# Shaping a nanobody against Helicobacter ClpS

The target is the ATP-dependent Clp protease adapter protein ClpS from Helicobacter: MPKQNQIENATETLEKLQEPIRYKVILLNDDYTTQDFVIEILQKVFHKGFEESLNLMLQIHHNGRGMCGIYPYDIAETKAMQVRKMAKEKQFPLRAILEKI

The starting binder is a nanobody: QWQLVESGGGLVQAGGSLRLSCTASGRTLRTLASGWYRQTAGNEREWVAFIFLSDSTRYADSVKGRFTISRDNAKNTVYLQMNSLKPEDTAVYYCARVADTPDGEDWEWYWGQGTPVTVSS

Modelled complex:
Amino acid sequence: MPKQNQIENATETLEKLQEPIRYKVILLNDDYTTQDFVIEILQKVFHKGFEESLNLMLQIHHNGRGMCGIYPYDIAETKAMQVRKMAKEKQFPLRAILEKI
Amino acid sequence: QWQLVESGGGLVQAGGSLRLSCTASGRTLRTLASGWYRQTAGNEREWVAFIFLSDSTRYADSVKGRFTISRDNAKNTVYLQMNSLKPEDTAVYYCARVADTPDGEDWEWYWGQGTPVTVSS
């Protein structure tokens, strides 16, 4: 273990590294992915109810993008990967991206 | 001045059927989704069914298998076929559309005035 001064500095660094770095998971609009599939994604991957999913799908359609949730990196990436996998199975080009908070 | 006009409501015995219609009048706006809501006394409106641009449909659990939403684009009309009606289906039914605003820069919800449905036991 480092000396007292290094221990205090390492403790502060560890506390900062332990703060969750969080990411938005964002769906991007495209001209091919169906509205119903976007709603399915929002319900199954992001656990939103039908009305919240409908409103967010409409927001994605008109604004070009919509934020689906905020998570630590590993969870955010897992959800983005699940979206990409489900979209690929249906041959939709739906994209999910991460943006750091 | 786009107006949505519901029709087809009324009184029906339990187990019976009704077909609601919702016709848009006035200038046509680009419709993104169409649906039906209902409201019982003392409660908030709840969604019932939606139909999307792809003709995909969604139904509330309470009406699945009994209600069918459809549309006729030539008549600018959306229908709700309600079969095997139950007293708990008694409500005022509102059609709803999500459509582009006239300038095309945004979208809004458009609502009918409602049509009452009463299902007697």

The site is mostly helical. ClpS offers a hydrophobic patch (I39, F50, L54, M57, L58) bordered by polar residues such as Q35, D36, H61 and H62. The nanobody meets it with all three CDR loops and part of its framework.

Every edit is in the nanobody, and numbering runs sequentially along each chain, without an antibody scheme. All structures and outcomes here are computed predictions, plausible but untested by experiment.

## CDR3 and the histidines

Problem: What do D100Y and W107Y do together? D100 has no steady partner, while W107 lies against ClpS L58 and H62.

Solution: They bring a large predicted gain, and this mutant becomes the current lead. Y100 hydrogen-bonds to ClpS H61, and Y107 keeps the tryptophan's partners. Tyrosine's longer reach at 100 may help, though neither edit is tested alone.

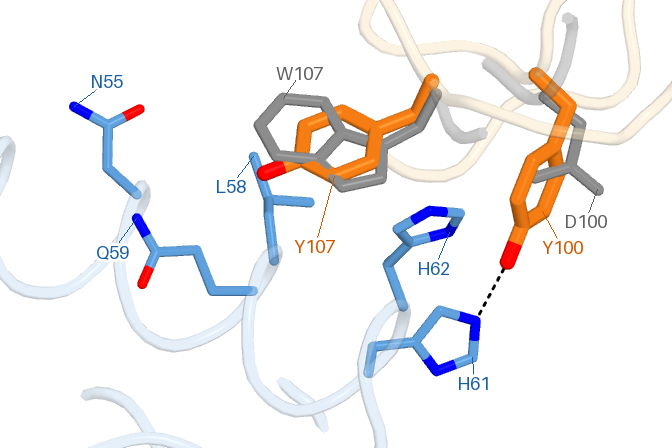
D100Y and W107Y near ClpS L58, H61 and H62, with old side chains gray, new ones orange and target residues blue. Throughout, dashed lines are the polar contacts of just the one model drawn; the text follows the consensus of the predictions, so the two can differ.

## CDR2 and the surface around ClpS Q35 and D36

Problem: S54 makes no lasting contact with the target. What happens with S54D?

Solution: Computed binding goes up, so the edit is carried forward. D54 rests against ClpS Q35, with hydrogen bonds involving both residues' backbones. This probably anchors CDR2, although nanobody L32 loses its own bond to that glutamine.

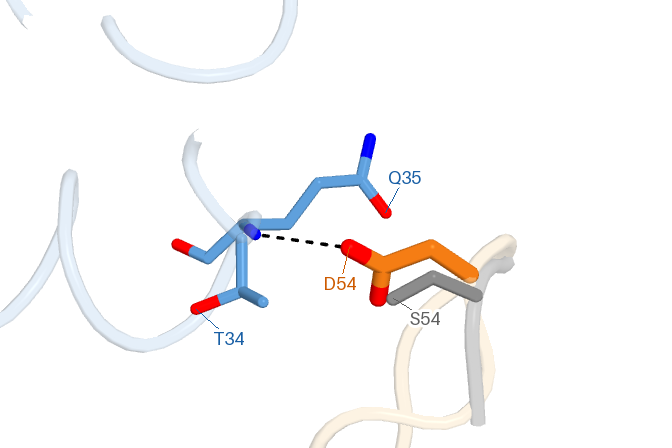
S54D beside ClpS T34 and Q35, with the old binder overlaid on the new pose.

Problem: S56 hydrogen-bonds to both the side chain and backbone of ClpS D36. How does S56G fare?

Solution: It underperforms the current lead in silico. Glycine only grazes ClpS D36, suggesting that serine's hydroxyl matters here.

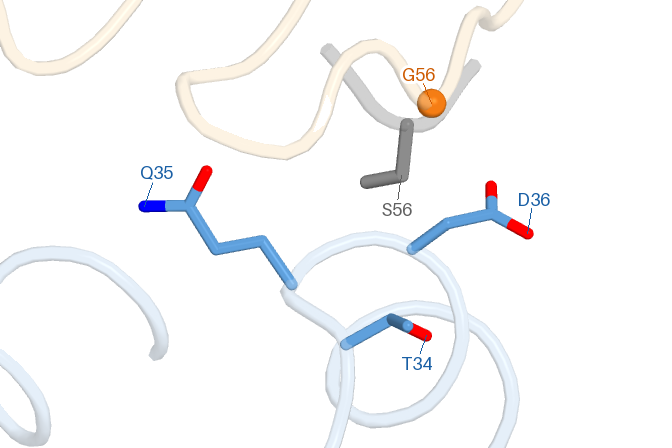
S56G beside ClpS T34, Q35 and D36.

Problem: Nanobody F50 touches ClpS F50 and L54, while Y107 meets ClpS L58 and bonds to the N55 backbone. What about F50K with Y107L?

Solution: The predicted loss is large, and no reliable bound arrangement emerges. Burying lysine's charge in a hydrophobic patch is a plausible cause, but Y107L may contribute.

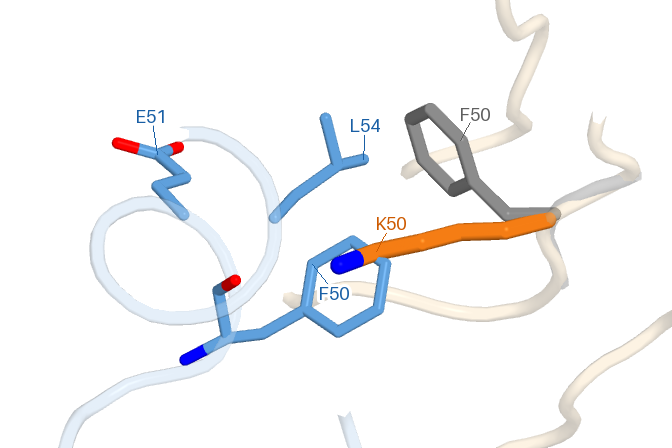
F50K overlaid on the earlier pose, near ClpS F50, E51 and L54.

Problem: What follows from L53D, S56P and Y100F? The L53 backbone bonds to ClpS Q35, S56 to ClpS D36, and Y100, in the current lead, to ClpS H62.

Solution: Computed binding drops sharply. D53 bonds to ClpS Q35, but P56 merely touches ClpS D36 and F100 has no steady partner. Losing two hydrogen-bonding hydroxyls could explain the drop.

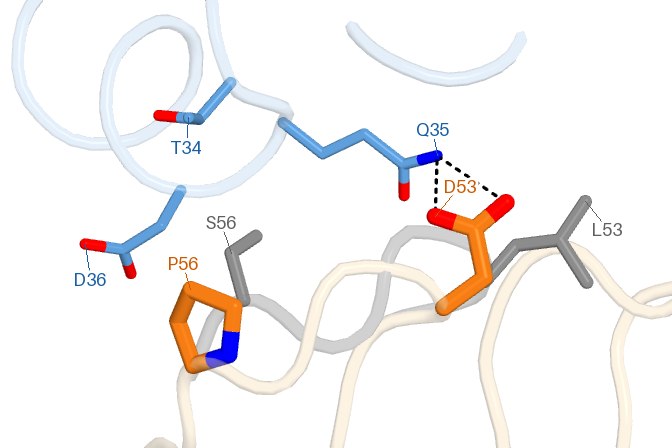
L53D and S56P beside ClpS Q35 and D36.

Problem: F52 nestles among ClpS Q35, D36, I39, L54 and M57, and S56 bonds to ClpS D36. R58 forms a salt bridge with ClpS E40 and a hydrogen bond with ClpS Q43. What if F52N, S56R and R58T arrive together?

Solution: The trio is predicted to be strongly deleterious. There is no dependable pose to inspect, but removing a central aromatic ring and two polar anchors probably leaves CDR2 little grip.

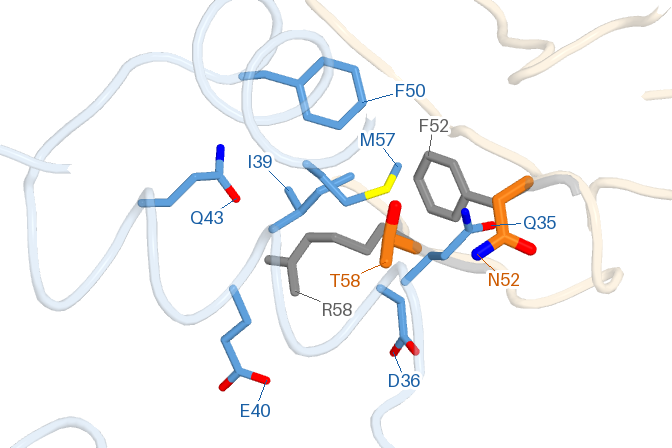
F52N and R58T overlaid on the earlier pose, near ClpS D36, I39, E40, Q43 and M57.

Problem: How do S56A and R58K fare, given that S56 bonds to ClpS D36 and R58 to ClpS E40 and Q43?

Solution: The mutant falls far behind in silico. A56 touches ClpS D36 and K58 lies along ClpS D36, I39 and F50, but their polar bonds are gone. Alanine lacks the hydroxyl, and lysine, though positive, may not replace arginine's branched array of donors.

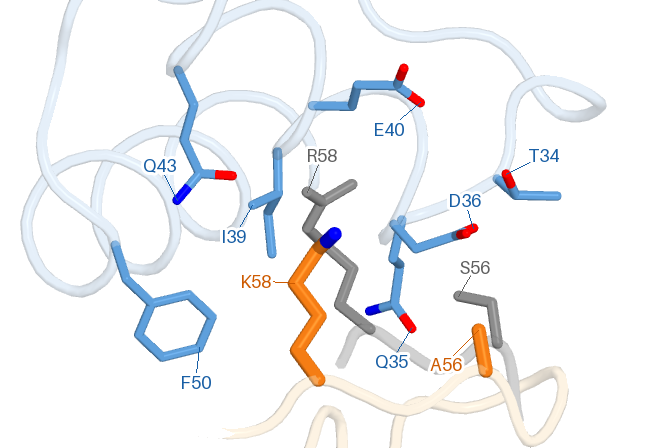
S56A and R58K near ClpS D36, I39, E40 and Q43.

## Across CDR2 and CDR3

Problem: D54 bonds to ClpS Q35, whereas D106 has no stable contact. What is the effect of D54S with D106G?

Solution: The result is a large predicted loss. S54 lets go of ClpS Q35, and G106 only brushes ClpS H62. Undoing S54D likely accounts for part of this, and glycine may also loosen CDR3.

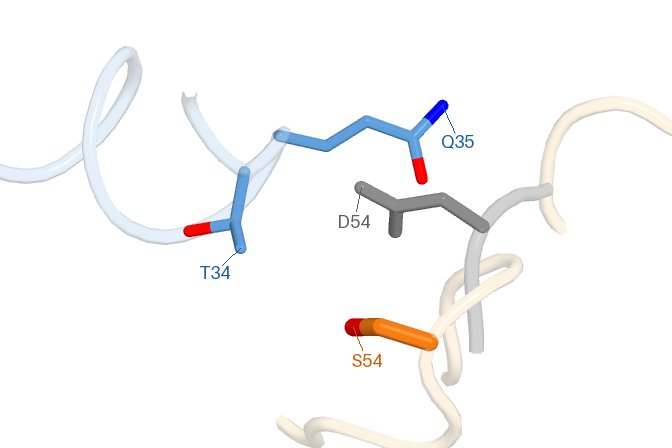
D54S beside ClpS T34 and Q35.

Problem: S56, Y100 and Y107 hydrogen-bond to ClpS D36, H62 and the N55 backbone, respectively. What do S56G, Y100V and Y107W do?

Solution: Computed binding goes down steeply. G56 and V100 hold no steady contacts, while W107 spreads over ClpS L58, Q59 and H62. S56G is unfavorable alone, and the CDR3 edits seem to add to the cost.

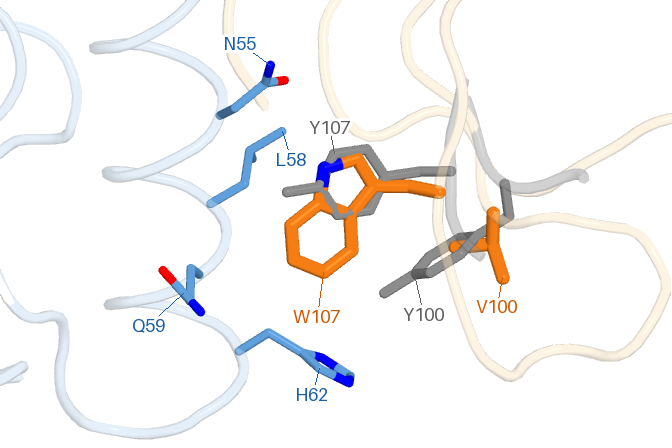
Y100V and Y107W near ClpS N55, L58, Q59 and H62.

Problem: F52Y adds a hydroxyl to the ring surrounded by ClpS Q35, D36, I39, L54 and M57. How does the interface respond?

Solution: This single edit is predicted to be highly deleterious, and the mutant cannot be placed with confidence. The snug, partly hydrophobic pocket probably lacks room or a bonding partner for the hydroxyl.

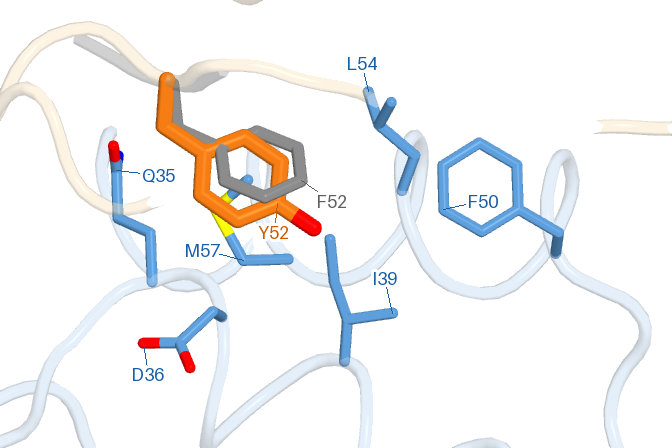
F52Y overlaid on the earlier pose, among ClpS Q35, I39, L54 and M57.

Problem: D54 holds ClpS Q35, and Y107 contacts ClpS N55 and L58. What happens when D54S and Y107W restore the starting residues?

Solution: The pair underperforms by a wide margin in silico. S54 again disengages, and W107 touches ClpS L58 and H62 without the bond to N55. Either the lost CDR2 anchor or the bulkier ring could contribute.

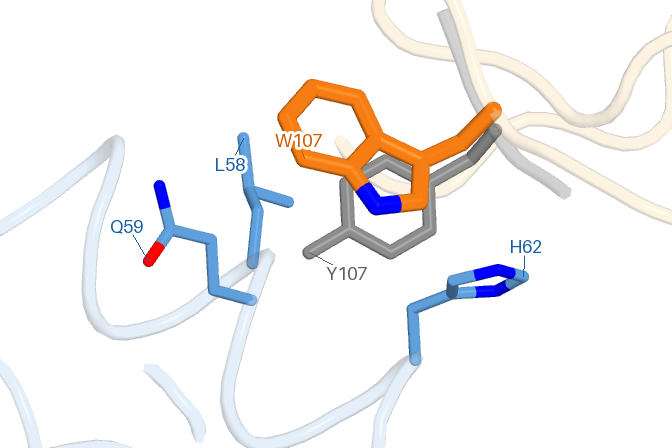
Y107W near ClpS L58, Q59 and H62, with the old binder overlaid on the new pose.

Problem: Nanobody F50 spans ClpS F50 and L54. What does F50V change?

Solution: It causes a large predicted loss. Valine still touches ClpS F50 but no longer reaches L54, and nanobody S56 loses some of its hold on ClpS D36. Size appears to matter here as well as hydrophobicity.

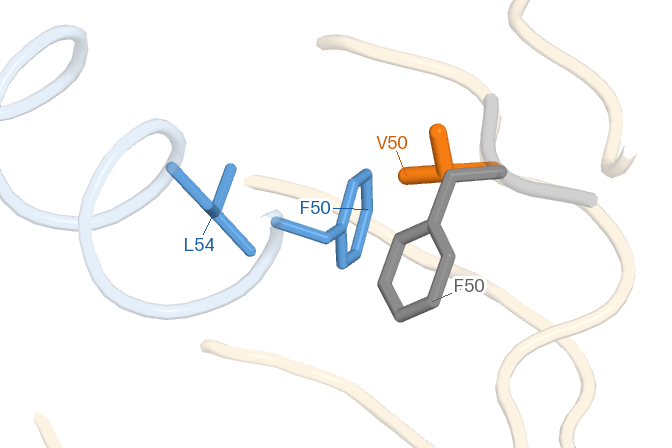
Nanobody edit F50V beside ClpS F50 and L54.

Problem: S56N swaps the hydroxyl that bonds to ClpS D36 for an amide. How does it compare?

Solution: Computed binding goes down. N56 stays against ClpS D36 but forms no hydrogen bond to it. Together with S56G, this suggests that the position needs a donor with serine's short reach.

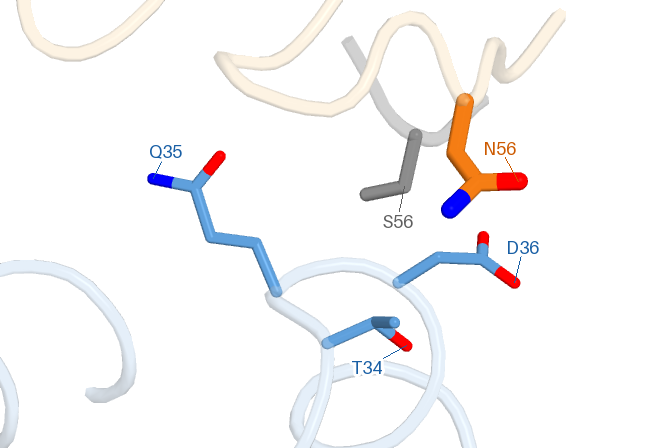
S56N beside ClpS T34, Q35 and D36.

Problem: D54 bonds to ClpS Q35, while W109 leans on ClpS E51 and L54 and bonds to ClpS N55. What comes of D54T with W109T?

Solution: A steep predicted loss follows. T54 hardly reaches ClpS Q35, and T109 has no consistent partner. Threonine is probably too small to replace tryptophan, though the two edits' effects cannot be separated.

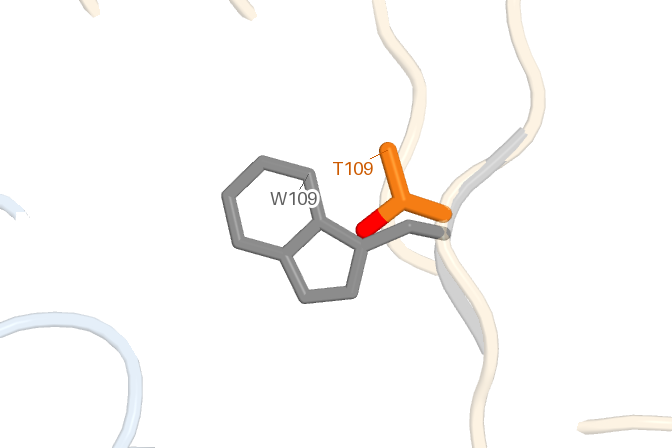
W109T, with the old binder overlaid on the new pose and no target residue close enough to draw.

Problem: What if D54Q replaces the aspartate bonded to ClpS Q35 with a longer, uncharged side chain?

Solution: The edit is predicted to be roughly neutral, and the current lead keeps D54. Q54 bonds to the ClpS Q35 backbone and touches ClpS T34. That bond, which serine and threonine do not make, may matter more than negative charge.

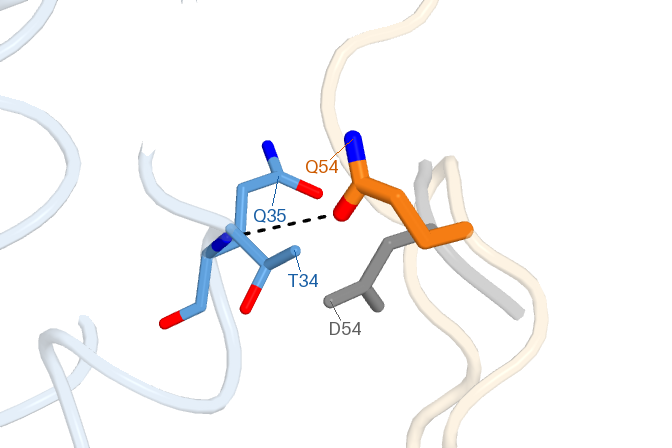
D54Q beside ClpS T34 and Q35, with the old binder overlaid on the new pose.

Problem: L53 bonds through its backbone to ClpS Q35, D106 has no steady partner, and Y107 meets ClpS N55 and L58. How do L53E, D106S and Y107F fare?

Solution: The mutant outperforms the current lead in silico and replaces it. E53 keeps the backbone bond, S106 stays free, and F107 lies against ClpS L58 and Q59 without bonding to N55. Phenylalanine may suit the leucine surface, but the contacts do not clearly explain the gain or single out an edit.

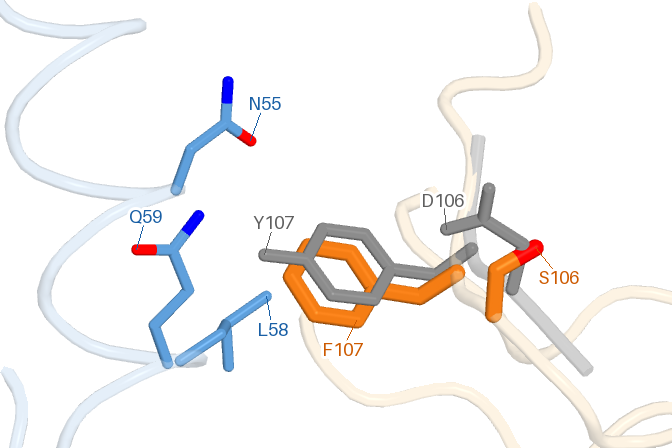
D106S and Y107F near ClpS N55, L58 and Q59.

Problem: D54 engages ClpS Q35, and R58 bonds to ClpS E40 and Q43. What do D54T and R58Y do?

Solution: Computed binding falls far below that of the current lead. The nanobody shifts, with T54 bonding to ClpS D36 and Y58 resting on ClpS I39 and F50. These contacts apparently cannot make up for the lost polar anchors.

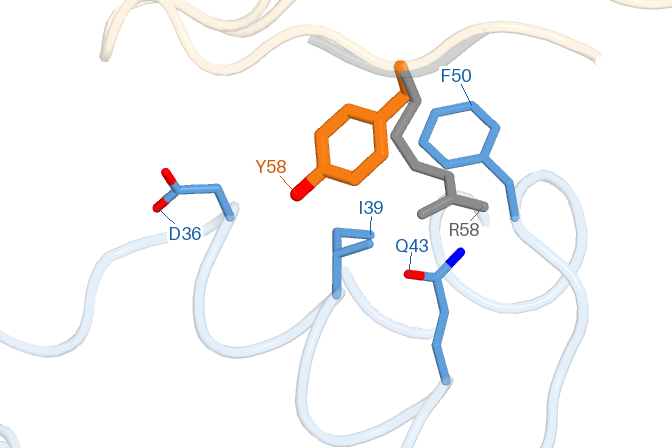
R58Y near ClpS D36, I39, Q43 and F50, with the old binder overlaid on the new pose.

## The whole interface

The best design carries L53E, S54D, D100Y, D106S and W107F, and is predicted to bind far better than the start: QWQLVESGGGLVQAGGSLRLSCTASGRTLRTLASGWYRQTAGNEREWVAFIFEDDSTRYADSVKGRFTISRDNAKNTVYLQMNSLKPEDTAVYYCARVAYTPDGESFEWYWGQGTPVTVSS

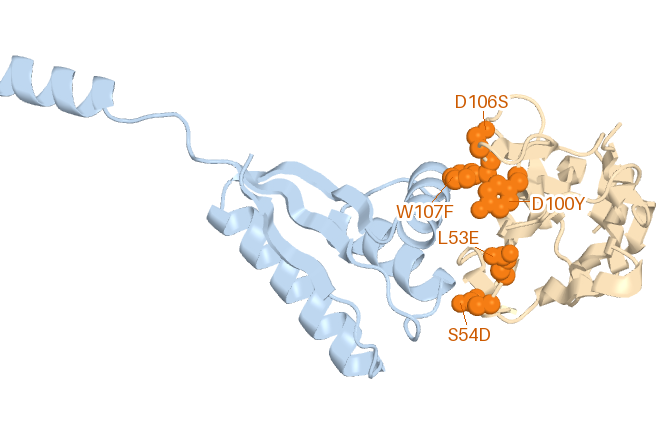
The final complex, with ClpS pale blue, the nanobody pale orange and side chains that differ from the start as orange spheres.

The predictions favor aromatic side chains over the hydrophobic patch of ClpS. The clearest cases are nanobody F50 and F52, with W109 supported only by a combined mutant. At binder position 107, phenylalanine or tyrosine covers ClpS L58, and the hydroxyl seems dispensable.

Around that core, they favor precisely placed hydrogen bonds: serine at 56 for ClpS D36, and aspartate or glutamine at 54 for the ClpS Q35 backbone. Combined mutants also point to arginine at 58 for ClpS E40 and Q43, and tyrosine at 100 for the target's histidines.

They disfavor a hydroxyl on the ring at 52, a smaller side chain at 50 (and probably a charged one), and glycine or asparagine at 56. At these binder positions, even conservative edits are predicted to be costly.